# Side-chain replacements in a minibinder for a single-stranded DNA-binding protein

The surface the binder covers is a stretch of β-strands and adjoining loops, where aliphatic side chains mingle with glutamates and accessible backbone. It belongs to a single-stranded DNA-binding protein from Flavobacteriaceae. All complexes here are models, and every binding outcome is a prediction drawn from them rather than a measurement.

Target sequence: MGNTPEITNLESSKKVARLSLATNDHYRNQKGESVQDTQWHSLVAWNKQAELIENYVPKGKEIAIEGKLISRSYEDKEGNKRYVTEILVSEILLLGSKD

Starting binder, 90 residues: GLTLRISIYAEYDDDDGNLRFNANIELRDDNGNVILIILMPSSGPSSRNRRELRLMREFISDLQALADSGTVSESAVRRLFREFVRRVRQ

The predicted pose of the binder on its target:
């Protein structure tokens, strides 16, 4: 888990959480060397999932998620339209309890 | 049809030398679009218990069996993940 989740309360009682989640791919290249490739995923969660993240997912908390890829656009501070791909979270599981 | 891509690994490599487990699961359509993704990032050994690891391995095994069946659907993948979530929370 990367940065502290960003929580935004929107009109009409909607809440959104945005956070980053890292996953690691380990494989051997053609030379037989071990390689670790870290991938970062941008997550967006709404309402109940956003509240769960706000209340129970601090920086560094391990979670498992299920979601769908979505595309959105925004205007940067220079006025340029930018496109991003995010994972729209549908289910969150808190992990990492000790035995 | 739909294709289930499962990328998993496990290794002894952390601060305490314990097992790490990580999985990325993607359900893709015929055009290669990812229509459902499940991420199970690796954790340190102190933050994960043996029960969670066993349940994660069982979930992956169930997904592999689903993929081998040739009858993969979004609802089937979602059902397996929700069942896994329920078991972890018990």

The binder's third strand pairs with the target's backbone, I37 with target G67 and L39 with target I65. Its second helix lies across target E66, E91 and L93, and its first helix reaches the loop around target L95. Each mutant is made from the incumbent, the best design so far, and compared with it. Replacements always refer to the binder.

## 1. F81->Y

Predicted affinity falls with F81->Y. The original phenylalanine, in the second helix, rests against target A64, I65, E66 and E91. Tyrosine adds a hydroxyl that may be hard to accommodate there, but the mutant's placement is too uncertain to show its contacts.

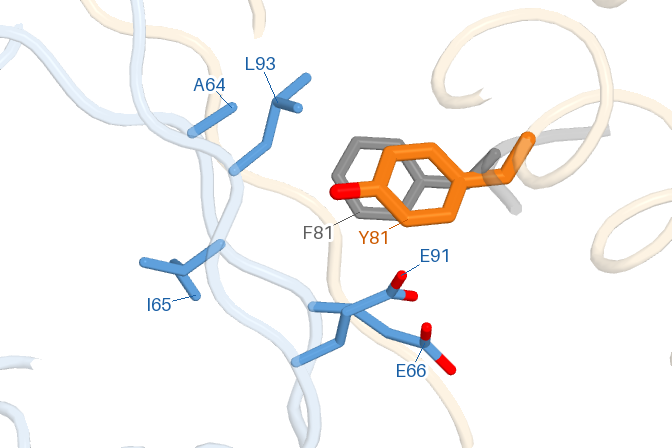
F81->Y beside target A64, I65, E66, E91 and L93, with the old side chain gray, the new one orange and target residues blue. Here and below, any dashes link polar atoms that lie close in one sampled model; only those that persist from model to model count as bonds in the text.

## 2. R78->K/F81->L

With R78->K/F81->L, predicted affinity decreases sharply. In the incumbent, second-helix R78 lies against target E66, forms a salt bridge with it and hydrogen-bonds to target S90. Lysine keeps the charge but lacks the branched guanidinium group, while leucine at 81 gives up the aromatic face. No reliable complex emerges, and the two effects cannot be separated.

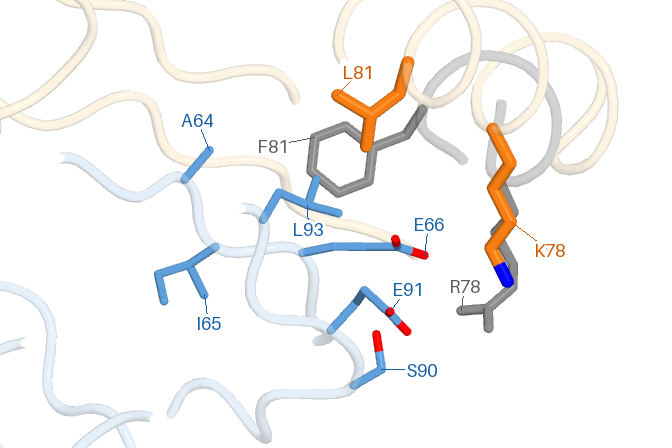
R78->K/F81->L with target A64, I65, E66, S90, E91 and L93.

## 3. E52->R

E52->R lowers predicted affinity. The first-helix glutamate touches target L95 and hydrogen-bonds to the backbone of target G96. Arginine keeps the L95 contact and gains a salt bridge to target E62, but the G96 bond disappears, as does the bridge from binder R89 to target E91. A new charge pair evidently does not guarantee a net gain.

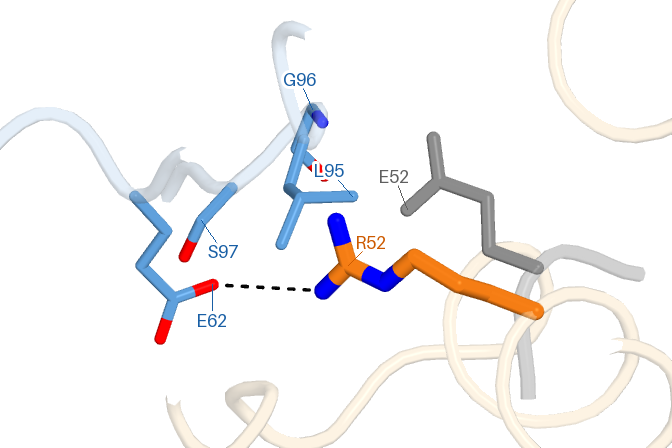
E52->R with target E62, L95, G96 and S97.

## 4. I38->V

Shortening a third-strand side chain with I38->V decreases predicted affinity. Both isoleucine and valine lean on target E66, so the contacts offer no clear explanation. The missing methyl group may simply leave a looser fit.

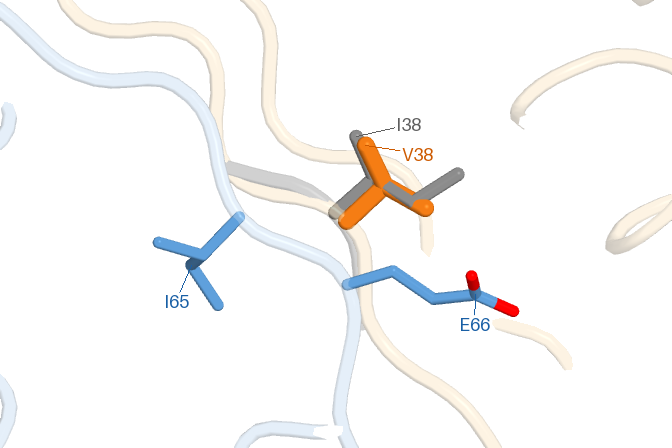
I38->V beside target I65 and E66.

## 5. R78->L

Predicted affinity drops steeply for R78->L. Leucine can supply neither the salt bridge to target E66 nor the hydrogen bond to target S90, and the model cannot place the binder with confidence. This single replacement suggests that the position needs arginine's polar head as well as its hydrocarbon stem.

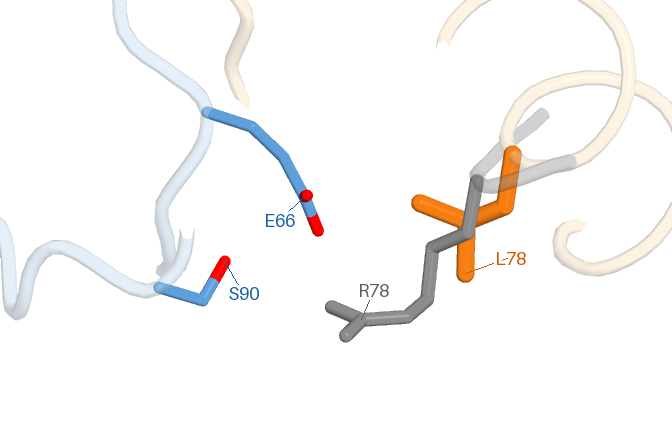
R78->L with target E66 and S90.

## 6. N49->R/F81->H

The pair N49->R/F81->H brings a large fall in predicted affinity. N49, in the first helix, originally touches target S97 and hydrogen-bonds to its backbone. Histidine puts a smaller, more polar ring where F81 covers target A64 and I65. The new arrangement is unresolved, and either replacement could be responsible.

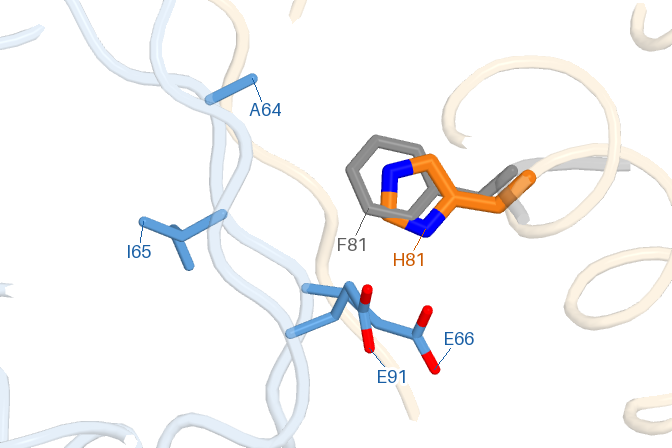
F81->H with target A64, I65, E66 and E91.

## 7. E52->V

For E52->V, predicted affinity decreases. Valine cannot make glutamate's side-chain hydrogen bond to target G96, and β-branched residues are less at home in helices. With no dependable docking for this mutant, the cause remains open.

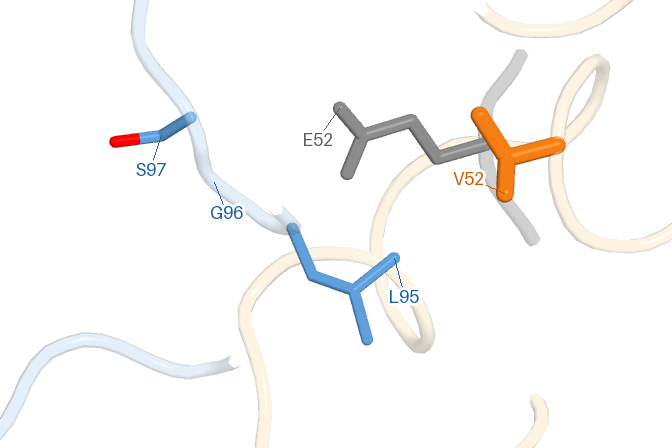
E52->V near target L95, G96 and S97.

## 8. I38->L

I38->L also reduces predicted affinity. Leucine matches isoleucine in size but branches farther from the backbone, and whether it still meets target E66 is uncertain. Taken with the valine result, this suggests that both the size and the shape of isoleucine suit this strand position.

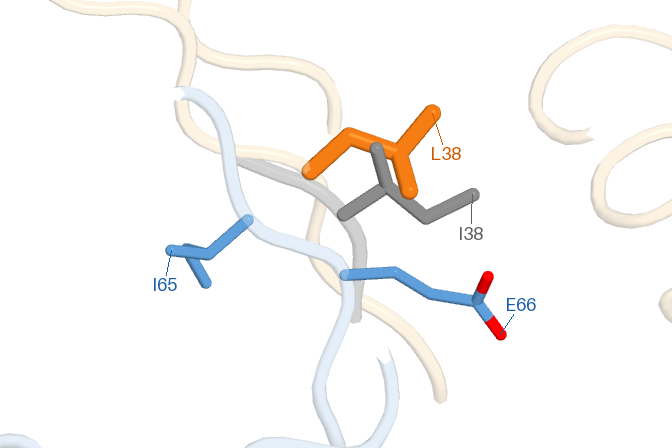
I38->L beside target I65 and E66.

## 9. I35->L/L39->K

Predicted affinity falls when I35->L/L39->K is introduced. In the incumbent's third strand, I35 only grazes target K68, whereas L39 nestles among target L21, T23, H41 and I65. Burying a lysine charge in that largely nonpolar pocket is plausibly costly, though the mutant has no trustworthy binding geometry and neither replacement is isolated.

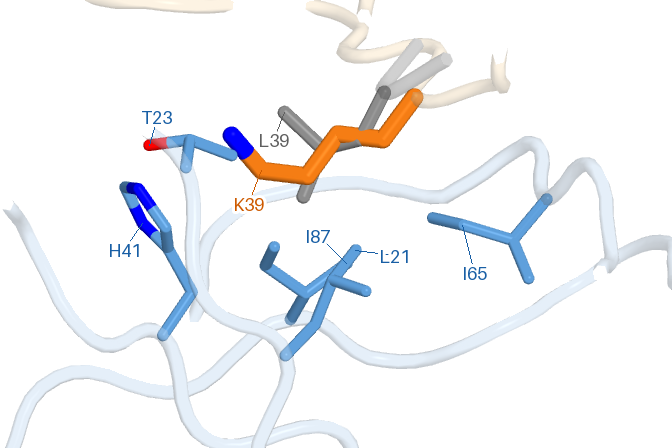
L39->K with target L21, T23, H41, I65 and I87.

## 10. E52->I/V88->I

A large decrease in predicted affinity follows E52->I/V88->I. Isoleucine at 52 removes the carboxylate near target G96, and at 88 it enlarges a second-helix side chain already touching target L93. Crowding is possible, but the complex is too poorly defined to confirm it or to apportion the loss.

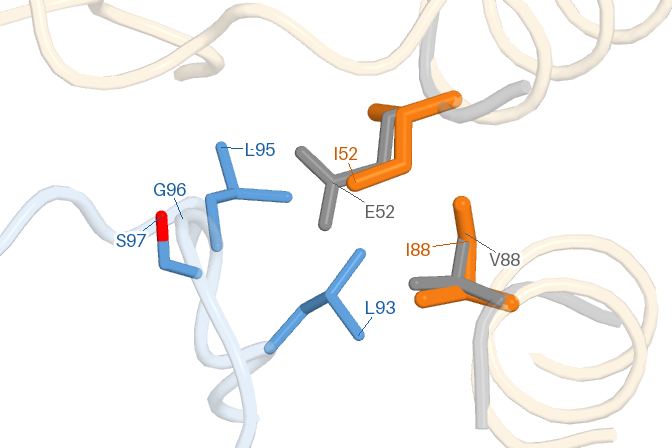
E52->I/V88->I with target L93, L95, G96 and S97.

## 11. L39->W

With L39->W, predicted affinity goes down. Tryptophan retains the backbone pairing with target I65 and the contacts with target L21 and I65, and adds a hydrogen bond to the backbone of target A22. However, it loses leucine's contacts with target T23 and H41.

Elsewhere, binder R5 gains a salt bridge to target D25, while binder P41 parts from target L21 and binder F81 from target I65. The bulky ring appears to disturb the surrounding fit by more than its new bonds repay.

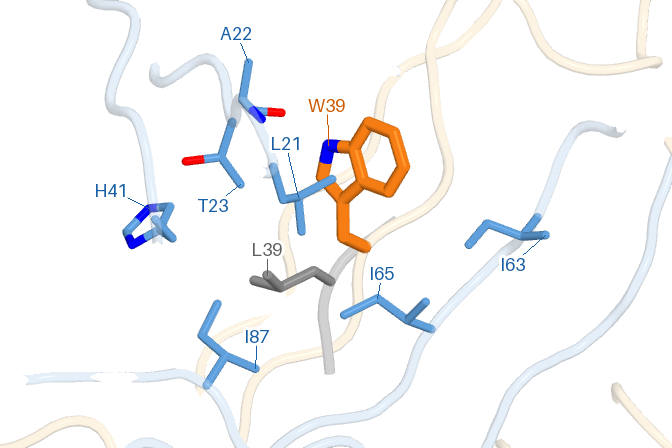
L39->W with target L21, A22, T23, H41, I63, I65 and I87.

## 12. E52->Y

E52->Y gives a decrease in predicted affinity. Tyrosine still touches target L95 but lacks the bond to target G96, and binder F81 loses contact with target I65. As with arginine, keeping the L95 contact is not enough to match glutamate.

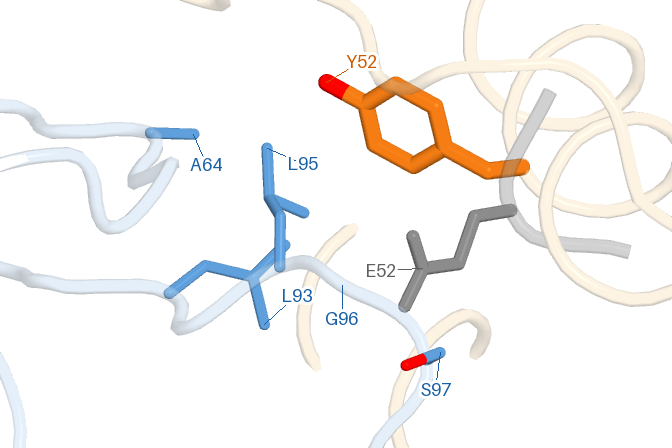
E52->Y with target A64, L93, L95, G96 and S97.

## 13. A10->E

Predicted affinity rises sharply with A10->E, and this mutant becomes the incumbent. Neither alanine nor glutamate at this first-strand position makes a persistent contact with the target, so direct interactions do not explain the gain. An indirect effect on the binder's fold or surface charge is possible.

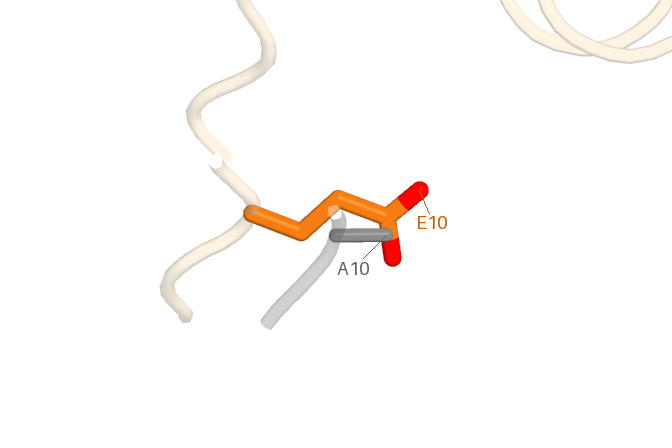
A10->E, with no target residue close enough to be drawn.

## 14. L39->Q

On the new incumbent, L39->Q causes a steep fall in predicted affinity. Glutamine preserves the backbone pairing and still meets target L21, T23 and I65, but gives up target H41 and I87, both of which leucine touches in this background. Binder I37 picks up target L69, while binder N22 loses its hydrogen bond to the backbone of target N24.

Together with the lysine and tryptophan mutants, this points to a pocket that prefers a nonpolar side chain of moderate size.

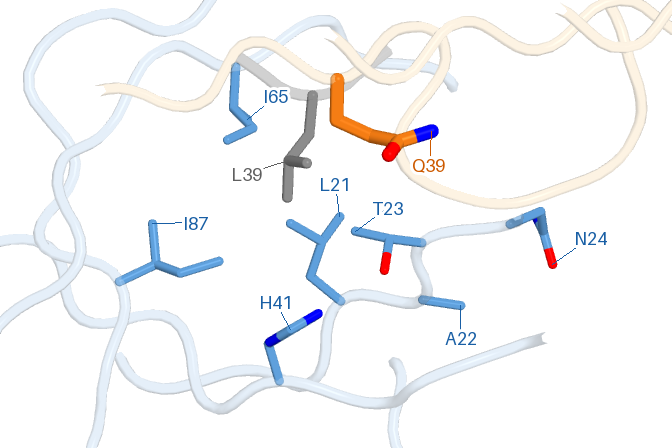
L39->Q with target L21, A22, T23, N24, H41, I65 and I87.

## 15. N22->D/N49->V

N22->D/N49->V increases predicted affinity, and both replacements join A10->E in the incumbent. In the second strand, D22 keeps asparagine's contact and backbone hydrogen bond with target N24 and also touches target T23. V49 gives up the bond to target S97 and finds no lasting partner.

Binder M40 now reaches target L95, and binder P41 meets target T23. Binder E52 loses its close contacts with target L95 and G96, but also escapes the like charge of target E62. Better packing around the paired strand and less repulsion may account for the rise, although neither replacement can be credited alone.

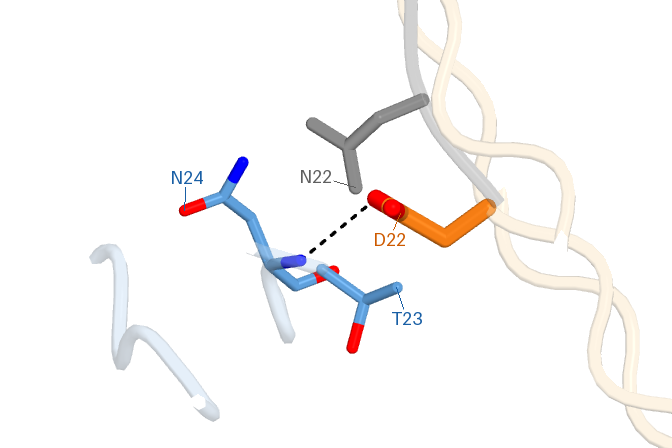
N22->D beside target T23 and N24.

## 16. S7->R/E52->Q

Predicted affinity decreases with S7->R/E52->Q. First-strand S7 has no stable target contact, and arginine only brushes target D25 and Q39. Where E52 now skims target L95 and G96, glutamine restores both the L95 contact and the G96 backbone bond. Binder M56 gains target L95 and binder F84 gains target L93, while binder M40 loses L95.

The contacts give no clear reason for this decrease, and either replacement may contribute. They do caution against treating the G96 bond as the whole explanation for the results at position 52.

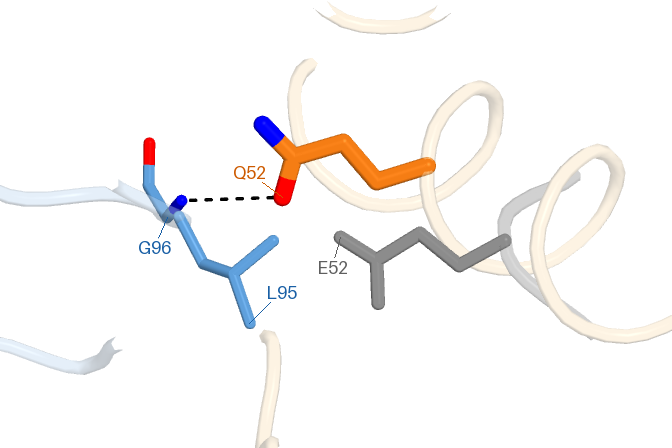
E52->Q beside target L95 and G96.

## The final design

The best design overall is mutant 15, carrying A10->E/N22->D/N49->V. Its predicted affinity is far above that of the starting binder, and its interface is modeled with confidence.

Final binder: GLTLRISIYEEYDDDDGNLRFDANIELRDDNGNVILIILMPSSGPSSRVRRELRLMREFISDLQALADSGTVSESAVRRLFREFVRRVRQ

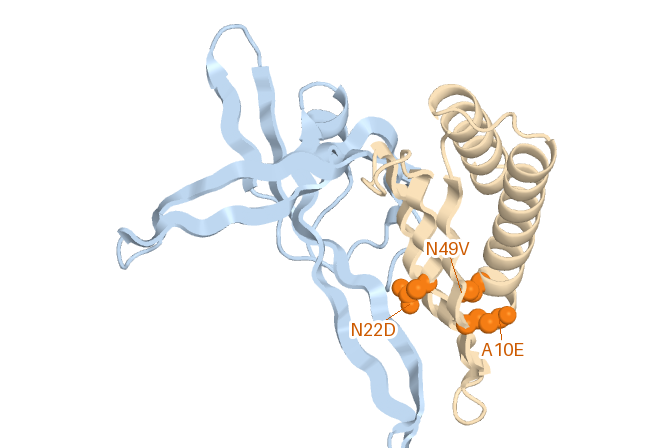
The final complex, with the target pale blue, the binder pale orange and the side chains that differ from the start shown as orange spheres.

## What this target wants from a binder

The predictions favor a binder strand whose backbone pairs with target I65 and G67 through positions 39 and 37. Leucine suits position 39, in the pocket lined by target L21, T23, H41 and I65; bulky or polar substitutes fare worse. Isoleucine is preferred to valine or leucine at 38, against target E66. Binder M40 and P41 extend the nonpolar contact toward target L95 and L21.

On the second helix, the models favor arginine at 78 to pair with target E66, and phenylalanine at 81 against target I65, E66 and E91. Valines at 85 and 88 cover target L93.

Around this core, the predictions support glutamate at 10, despite its lack of target contact, and aspartate at 22 together with valine at 49. They also favor leaving glutamate at 52, although its role is unclear. What they discourage is removing the charge at 78, altering the ring at 81, or trading the close fit at 39 for extra polar bonds.